# A helical minibinder against a DUF86 protein

We began with a 90-residue minibinder set against a DUF86 domain-containing protein from Thermoactinomycetaceae.

The starting design: SNIEEREAFIEEAAEKHGVLVEEFEKKVKKYGKSKLELLEKAKKILDVGALLIEKMVKNIDGPPASFEHRQEKFELVLKAVNLLFEMIDQ

The target: MIYDVDTERIEIQLDYLEQCIRVMQETLEDLTQKPGLVSFFAASRAVHIAVECVIDVGSVMIDGFIMRDPGGYLDIIDILEDEQVVPSDGTGRLKEWVRLRDRLVRRYHEVDHEELASHLKDIGVFTAYTDWVRDYLTRELGPAYPKRKEGSR

Structure prediction before any mutation:
Amino acid sequence: MIYDVDTERIEIQLDYLEQCIRVMQETLEDLTQKPGLVSFFAASRAVHIAVECVIDVGSVMIDGFIMRDPGGYLDIIDILEDEQVVPSDGTGRLKEWVRLRDRLVRRYHEVDHEELASHLKDIGVFTAYTDWVRDYLTRELGPAYPKRKEGSR
Amino acid sequence: SNIEEREAFIEEAAEKHGVLVEEFEKKVKKYGKSKLELLEKAKKILDVGALLIEKMVKNIDGPPASFEHRQEKFELVLKAVNLLFEMIDQ
């Protein structure tokens, strides 16, 4: 056990990210069939929190694995690619979500139903991110990383 | 080449770290509980050094900024351990 990585915090955040994914999936159907303000706000909040979970997990990994210092959210994704946590074909997809999150926070009135729905077609990158992080933790920590049991909630 | 330079750094770092680990073990035997707090700090910093070497090996062909960051941290490990050893010997 050479690394001091807060895997408990990582798992808490990955579990919460999975809840956000479920909300995004449920609201995508509503946004396409019967768009309304409630579904839009639920999706927007789920996207915002999903990105925060991605970034927080990345920050914990940067600290624990002594990666280079980040210059911001987009740079955190670059560092994770540099360290082979995130594959190169995942980096651009995650960065698009980070950029959308910034707009939802700073310019929320400029993001409409159509644009949000178009982004939600790539919810899959969030699921992939949870797999990439857990795979990396397994490779680097081995027995020191307790495997998550399916169905634990 | 950059890879050859990185290999040379890692080889020297592993040698220096190994010497410090041996010296640490001698100080544990010599001072034991009388210097427990300082010995525990030195052990933690030596463990960080081992981590840095492992990551430099695994990522030997990685971006310069990532490798150089770990080089800089390793040099700080060496300085911190030597300072703690001086404090322990006092």
């Amino acid at each position: 056990m050479i690394y001091d990585v807060d895997t408990e915090r990582i798992e808490i955040q990955l579990d919460y990210l999975e809840q956000c994914i479920r909300v995004m999936q449920e609201t995508l159907e509503d946004l396409t069939q019967k768009p309304g303000l409630v579904s839009f706000f639920a999706a927007s909040r789920a996207v915002h929190i999903a990105v925060e979970c991605v970034i927080d997990v990345g920050s914990v990994m940067i600290d624990g694995f002594i990666m280079r210092d980040p210059g911001g959210y987009l740079d955190i994704i670059d560092i994770l690619e540099d360290e082979q946590v995130v594959p190169s074909d995942g980096t651009g997809r995650l960065k698009e979500w980070v950029r959308l999150r910034d707009r939802l926070v700073r310019r929320y009135h400029e993001v409409d139903h159509e644009e949000l729905a178009s982004h939600l077609k790539d919810i899959g990158v969030f699921t992939a991110y949870t797999d990439w992080v857990r795979d990396y933790l397994t490779r680097e920590l081995g027995p020191a990383y307790p495997k998550r049991k399916e169905g634990s909630r | 080449s950059n890879i050859e330079e990185r290999e040379a750094f890692i080889e020297e770092a592993a040698e220096k770290h190994g010497v410090l680990v041996e010296e640490f073990e001698k100080k544990v035997k010599k001072y034991g509980k009388s210097k427990l707090e300082l010995l525990e700090k030195a052990k933690k910093i030596l463990d960080v050094g081992a981590l840095l070497i492992e990551k430099m090996v695994k990522n030997i062909d990685g971006p310069p900024a990532s490798f150089e960051h770990r080089q800089e941290k390793f040099e700080l490990v060496l300085k911190a351990v030597n300072l703690l050893f001086e404090m322990i010997d006092q």

None of these binders was made or assayed, so every structure and outcome here is a prediction.

The binder met the target with its second and third helices and the loop between them. From helix 2, Leu51 rested against the target's Tyr3 and Ile66, and Leu52 also leaned on Ile66. Lys55 and Lys58 reached a target helix carrying Tyr136 and Glu140, while Asn59 and the loop residue Pro63 met the target's Glu83 and Asp82, respectively. From helix 3, His69 and Arg70 engaged the stretch from Phe65 to Arg68, where a target helix runs into a loop.

In each round, a script made replacements in the template, meaning the best design so far, and the variant was compared with it.

## Around the target's Ile66 and Arg68

The first round tried V48Y on helix 2, where the binder's valine only grazed the target's Ile66. The modelled interface deteriorated, and the variant could not be placed on the target with confidence. A tyrosine ring may simply have been too large for the space that valine occupied.

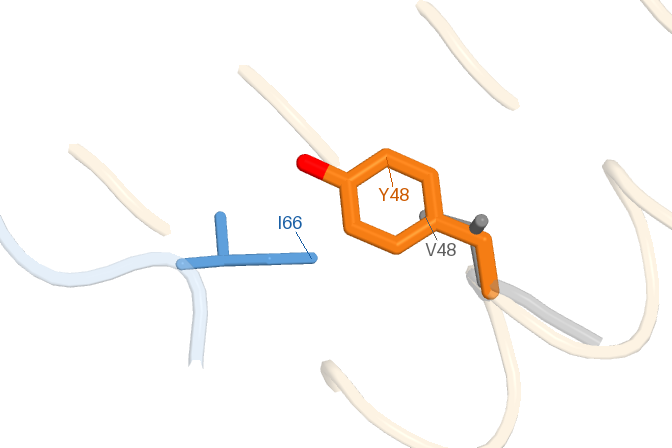
V48Y near the target's Ile66, with the variant laid onto the earlier pose; in close-ups the old side chain is gray, the new one orange and target residues blue. Throughout, dashed lines are the polar contacts of just the one model drawn; the discussion ignores those that don't recur across predictions.

Next came S66V on helix 3. The binder's Ser66 lay at the fringe of the target's Arg68, Asp82 and Glu83. The modelled interface was about as good as before, and the template stayed. The binder adopted a different pose, however, in which Val66 had no lasting contact with the target. A nonpolar side chain presumably had little to offer those charged neighbors.

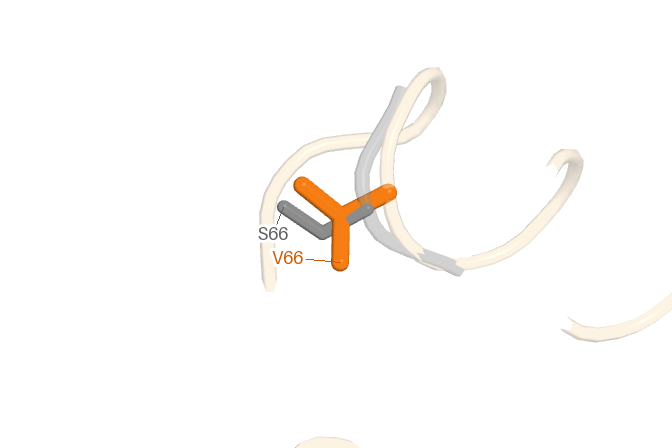
S66V, with the old binder laid onto the new pose and no target residue close enough to be drawn.

S66T replaced the same lightly touching serine with threonine. This time the modelled interface deteriorated, leaving no reliable pose. Threonine keeps the hydroxyl but branches close to the backbone, which helices tend to dislike. Valine branches there too, though, so branching alone could not explain the difference.

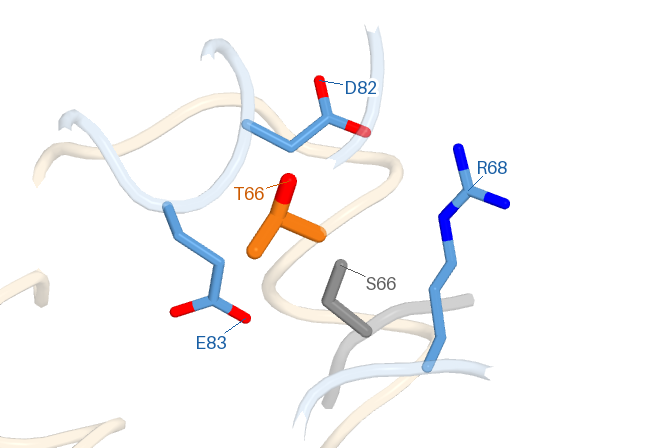
S66T beside the target's Arg68, Asp82 and Glu83.

We then came to R70K. The binder's Arg70 hydrogen-bonded to the backbone of the target's Phe65 and Ile66 and formed a salt bridge with Glu83. With lysine, the modelled interface deteriorated and the binder's placement became uncertain. Positive charge was apparently not enough. Arginine's flat guanidinium group donates hydrogen bonds in several directions, and lysine's shorter side chain probably could not serve the backbone and the carboxylate together.

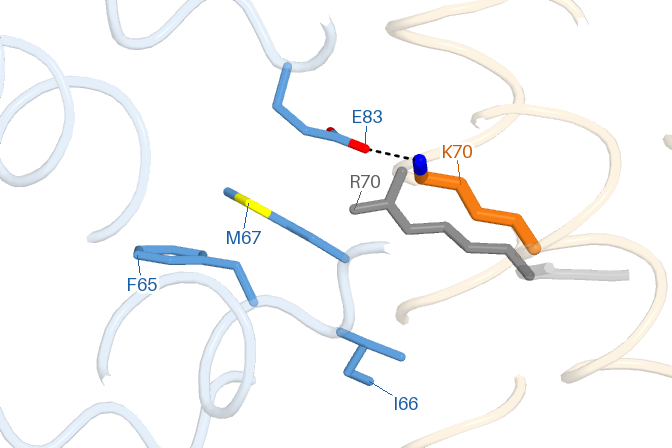
R70K with the target's Phe65, Ile66, Met67 and Glu83.

A65G removed the methyl group of a binder alanine that brushed the target's Arg68. The modelled interface was essentially unchanged, and the template kept its alanine. Glycine made the same faint contact, suggesting that the methyl contributed little.

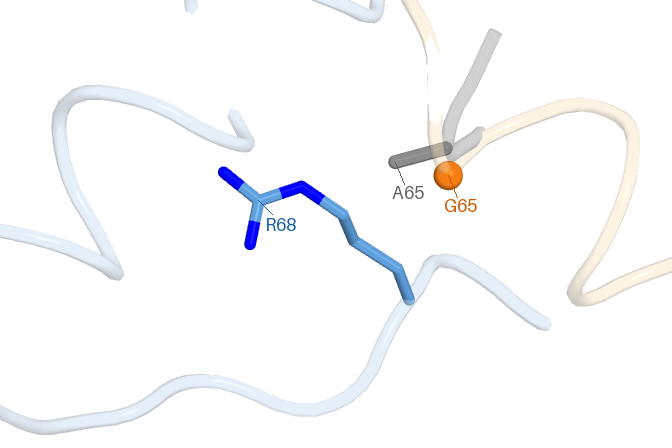
A65G next to the target's Arg68.

In H69D, aspartate replaced a binder histidine that lay against the target's Ile66 and Arg68 and hydrogen-bonded to the backbone of Met67. The modelled interface deteriorated, and no dependable pose emerged. An acid might seem a natural partner for Arg68, but aspartate lacks the ring's packing surface and ordinarily cannot donate a hydrogen bond. The target's nearby Asp69 may also have repelled it.

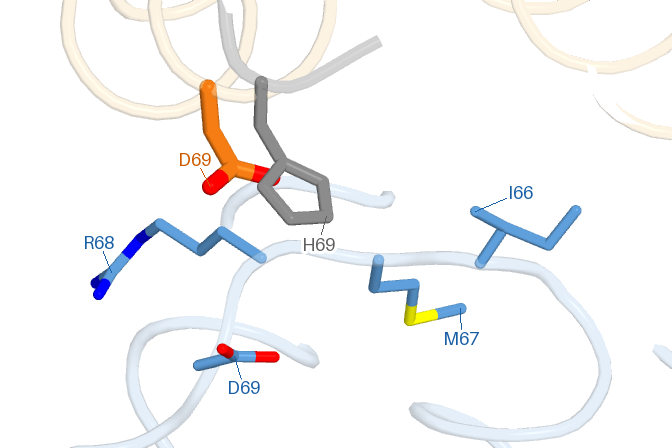
H69D with the target's Ile66, Met67, Arg68 and Asp69.

S66N returned to the binder serine at the edge of the target's Arg68, Asp82 and Glu83. The modelled interface improved, and this variant became the template. Asn66 hydrogen-bonded to both Arg68 and Asp82 and also nestled against Arg68. An amide both accepts and donates hydrogen bonds, so it suits a spot between opposite charges. It also reaches farther than serine, threonine or valine, which likely helped it join the two.

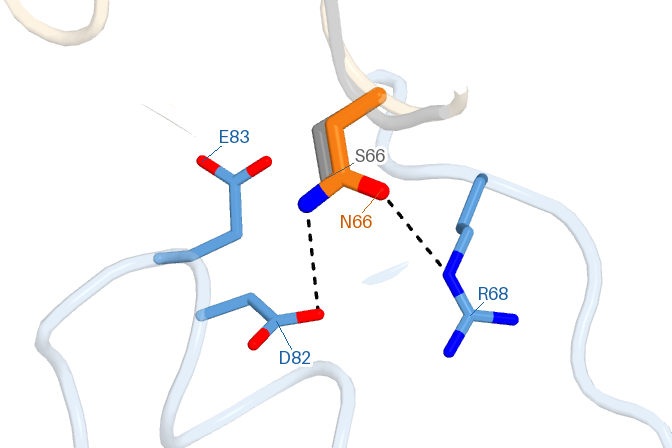
S66N among the target's Arg68, Asp82 and Glu83.

## Along helix 2

The next round combined D47F+L52I. The binder's Asp47 just skimmed the target's Met1 and Ile2, while Leu52 sat against Ile66. The modelled interface deteriorated sharply, with no trustworthy placement of the binder. Phenylalanine added bulk near the target's N terminus, and isoleucine moved the side chain's branch closer to the backbone. Either could have disturbed the fit, and this round could not separate them.

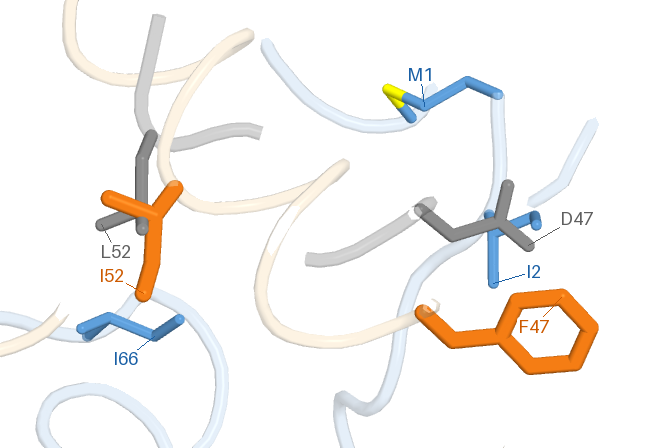
D47F+L52I with the target's Met1, Ile2 and Ile66.

K58R altered a binder lysine that formed a salt bridge with the target's Glu140. The modelled interface deteriorated. Arg58 still made that salt bridge, so the contacts did not explain the result.

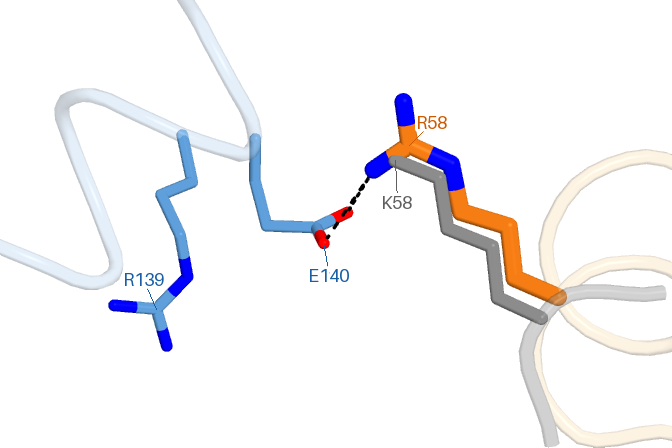
K58R near the target's Arg139 and Glu140.

Then came D47N+N59L. The binder's Asp47 was still in glancing contact with the target's Met1 and Ile2, and Asn59 hydrogen-bonded to Glu83. Together, the replacements improved the modelled interface, and both entered the template. Asn47 touched the same residues just as lightly, while Leu59 gave up the hydrogen bond and settled against Glu83 and Gln84. Those polar side chains have nonpolar stems that a leucine can cover, which may have helped. Removing the charge at 47 may also have mattered, and neither replacement was tried alone.

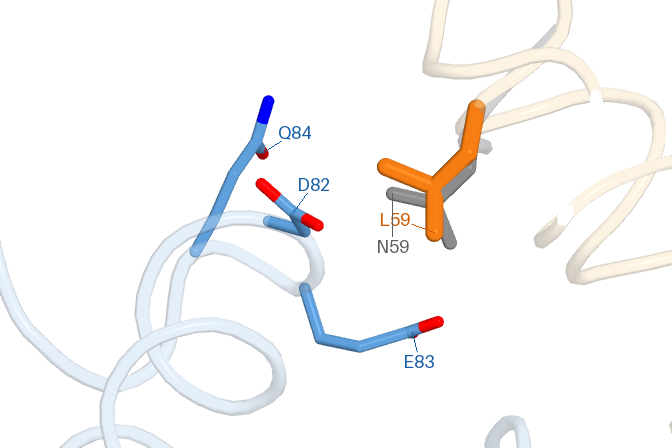
N59L, one replacement of the pair, with the target's Asp82, Glu83 and Gln84.

## Farther along helix 3

L76E changed a binder leucine that had no persistent contact with the target. The modelled interface improved, and Glu76 was carried forward. The glutamate made no lasting target contact either, but the binder's Lys73 now lay against the target's Ile66. Positions 73 and 76 are about a helical turn apart, so the new acid may have steadied the lysine. That indirect explanation remained a conjecture.

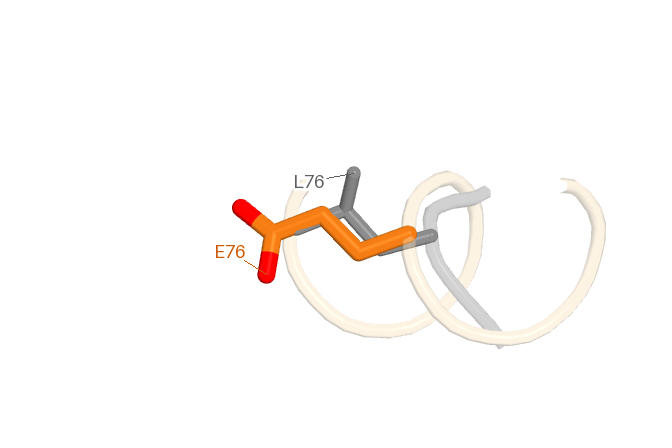
L76E, with no target residue close enough to be drawn.

## Where helices 2 and 3 face the target

L52Y put an aromatic ring in place of the binder leucine that leaned on the target's Ile66. A steep deterioration of the modelled interface followed, and the pose could no longer be trusted. Leucine against isoleucine is a compact hydrophobic match, and the longer, rigid tyrosine probably did not fit.

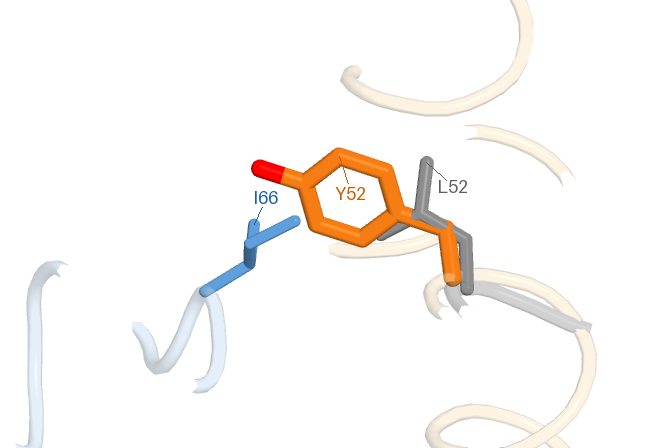
L52Y by the target's Ile66, with the variant laid onto the earlier pose.

L52H tried a smaller, more polar ring at the same contact with Ile66. Again the modelled interface deteriorated greatly, and no convincing pose was found. Along with tyrosine and the paired round containing isoleucine, this suggested a need for both leucine's shape and its nonpolar character, although isoleucine was never tested alone.

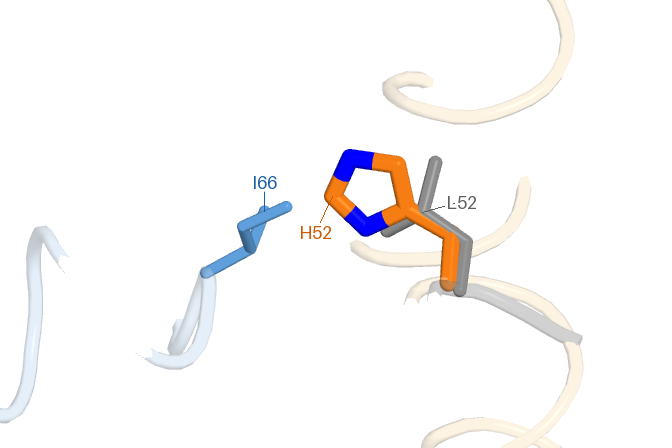
L52H by the target's Ile66, with the variant laid onto the earlier pose.

With K55I we turned to the binder lysine that hydrogen-bonded to the target's Tyr136 and formed a salt bridge with Glu140. The modelled interface deteriorated severely, leaving the binder's position unresolved. Isoleucine has neither the reach nor the charged tip for those interactions, and their loss was the likely cause.

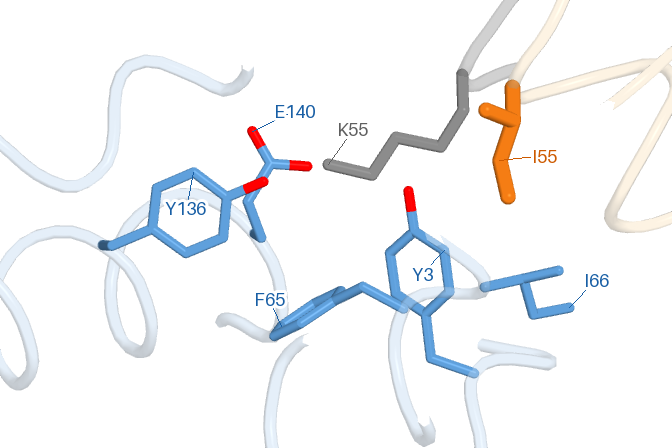
K55I with the target's Tyr3, Phe65, Ile66, Tyr136 and Glu140.

N66K replaced the binder asparagine that linked the target's Arg68 and Asp82. Here the modelled interface deteriorated. The binder shifted to another pose, in which Lys66 held no consistent target contact. Lysine could in principle pair with Asp82, but it cannot accept a hydrogen bond from Arg68 and would be expected to repel it.

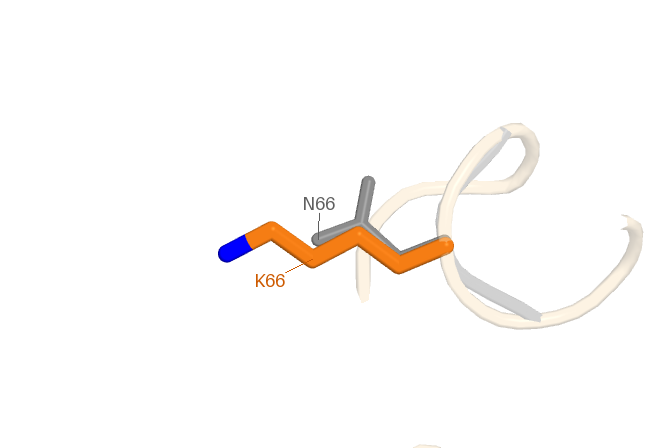
N66K, with the old binder laid onto the new pose and no target residue close enough to be drawn.

L51Y changed the binder leucine resting on the target's Tyr3 and Ile66. The modelled interface improved, making this variant the template. Tyr51 kept both contacts, extended its packing to Phe65 and hydrogen-bonded to that residue's backbone. The template's hydrogen bond from binder Glu54 to target Tyr3 was lost, but the broader surface and the new backbone bond apparently outweighed it. Unlike positions 48 and 52, this one seemed to have room for a ring.

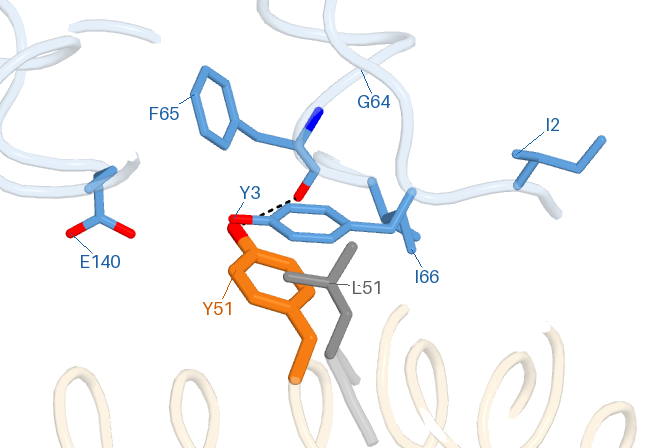
L51Y with the target's Ile2, Tyr3, Gly64, Phe65, Ile66 and Glu140.

## The whole interface

That last template was the best design overall, carrying D47N+L51Y+N59L+S66N+L76E. Its modelled interface was greatly improved over the start and was predicted with confidence.

The final sequence: SNIEEREAFIEEAAEKHGVLVEEFEKKVKKYGKSKLELLEKAKKILNVGAYLIEKMVKLIDGPPANFEHRQEKFEEVLKAVNLLFEMIDQ

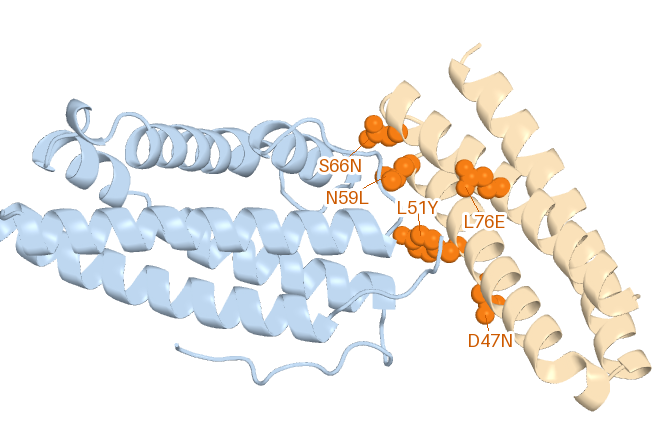
The whole final complex, with the target pale blue, the binder pale orange and side chains that differ from the start as orange spheres.

So what did this target want? The predictions favored a binder gathered around the target's Ile66, which was contacted by Tyr51, Leu52, His69 and Lys73. Position 52 did best with leucine, and position 51 with a tyrosine that offered both an aromatic face and a hydrogen bond. The exposed target backbone from Phe65 to Met67 was served by Tyr51, His69 and Arg70, with the arginine also pairing with Glu83.

Around that center, the predictions favored lysines at binder positions 55 and 58 facing the target's Glu140, and a neutral amide at 66 between Arg68 and Asp82, with Pro63 remaining against Asp82. Leucine at 59 and asparagine at 47 were supported only as a pair, while glutamate at 76 appeared to help indirectly.

The predictions argued against a bulky ring at 48, rings at 52, the D47F+L52I pair, a hydrophobic residue in place of Lys55, an acid at 69, and threonine or lysine at 66. They also discouraged treating lysine and arginine as interchangeable, since the modelled interface deteriorated with the swap at both 58 and 70.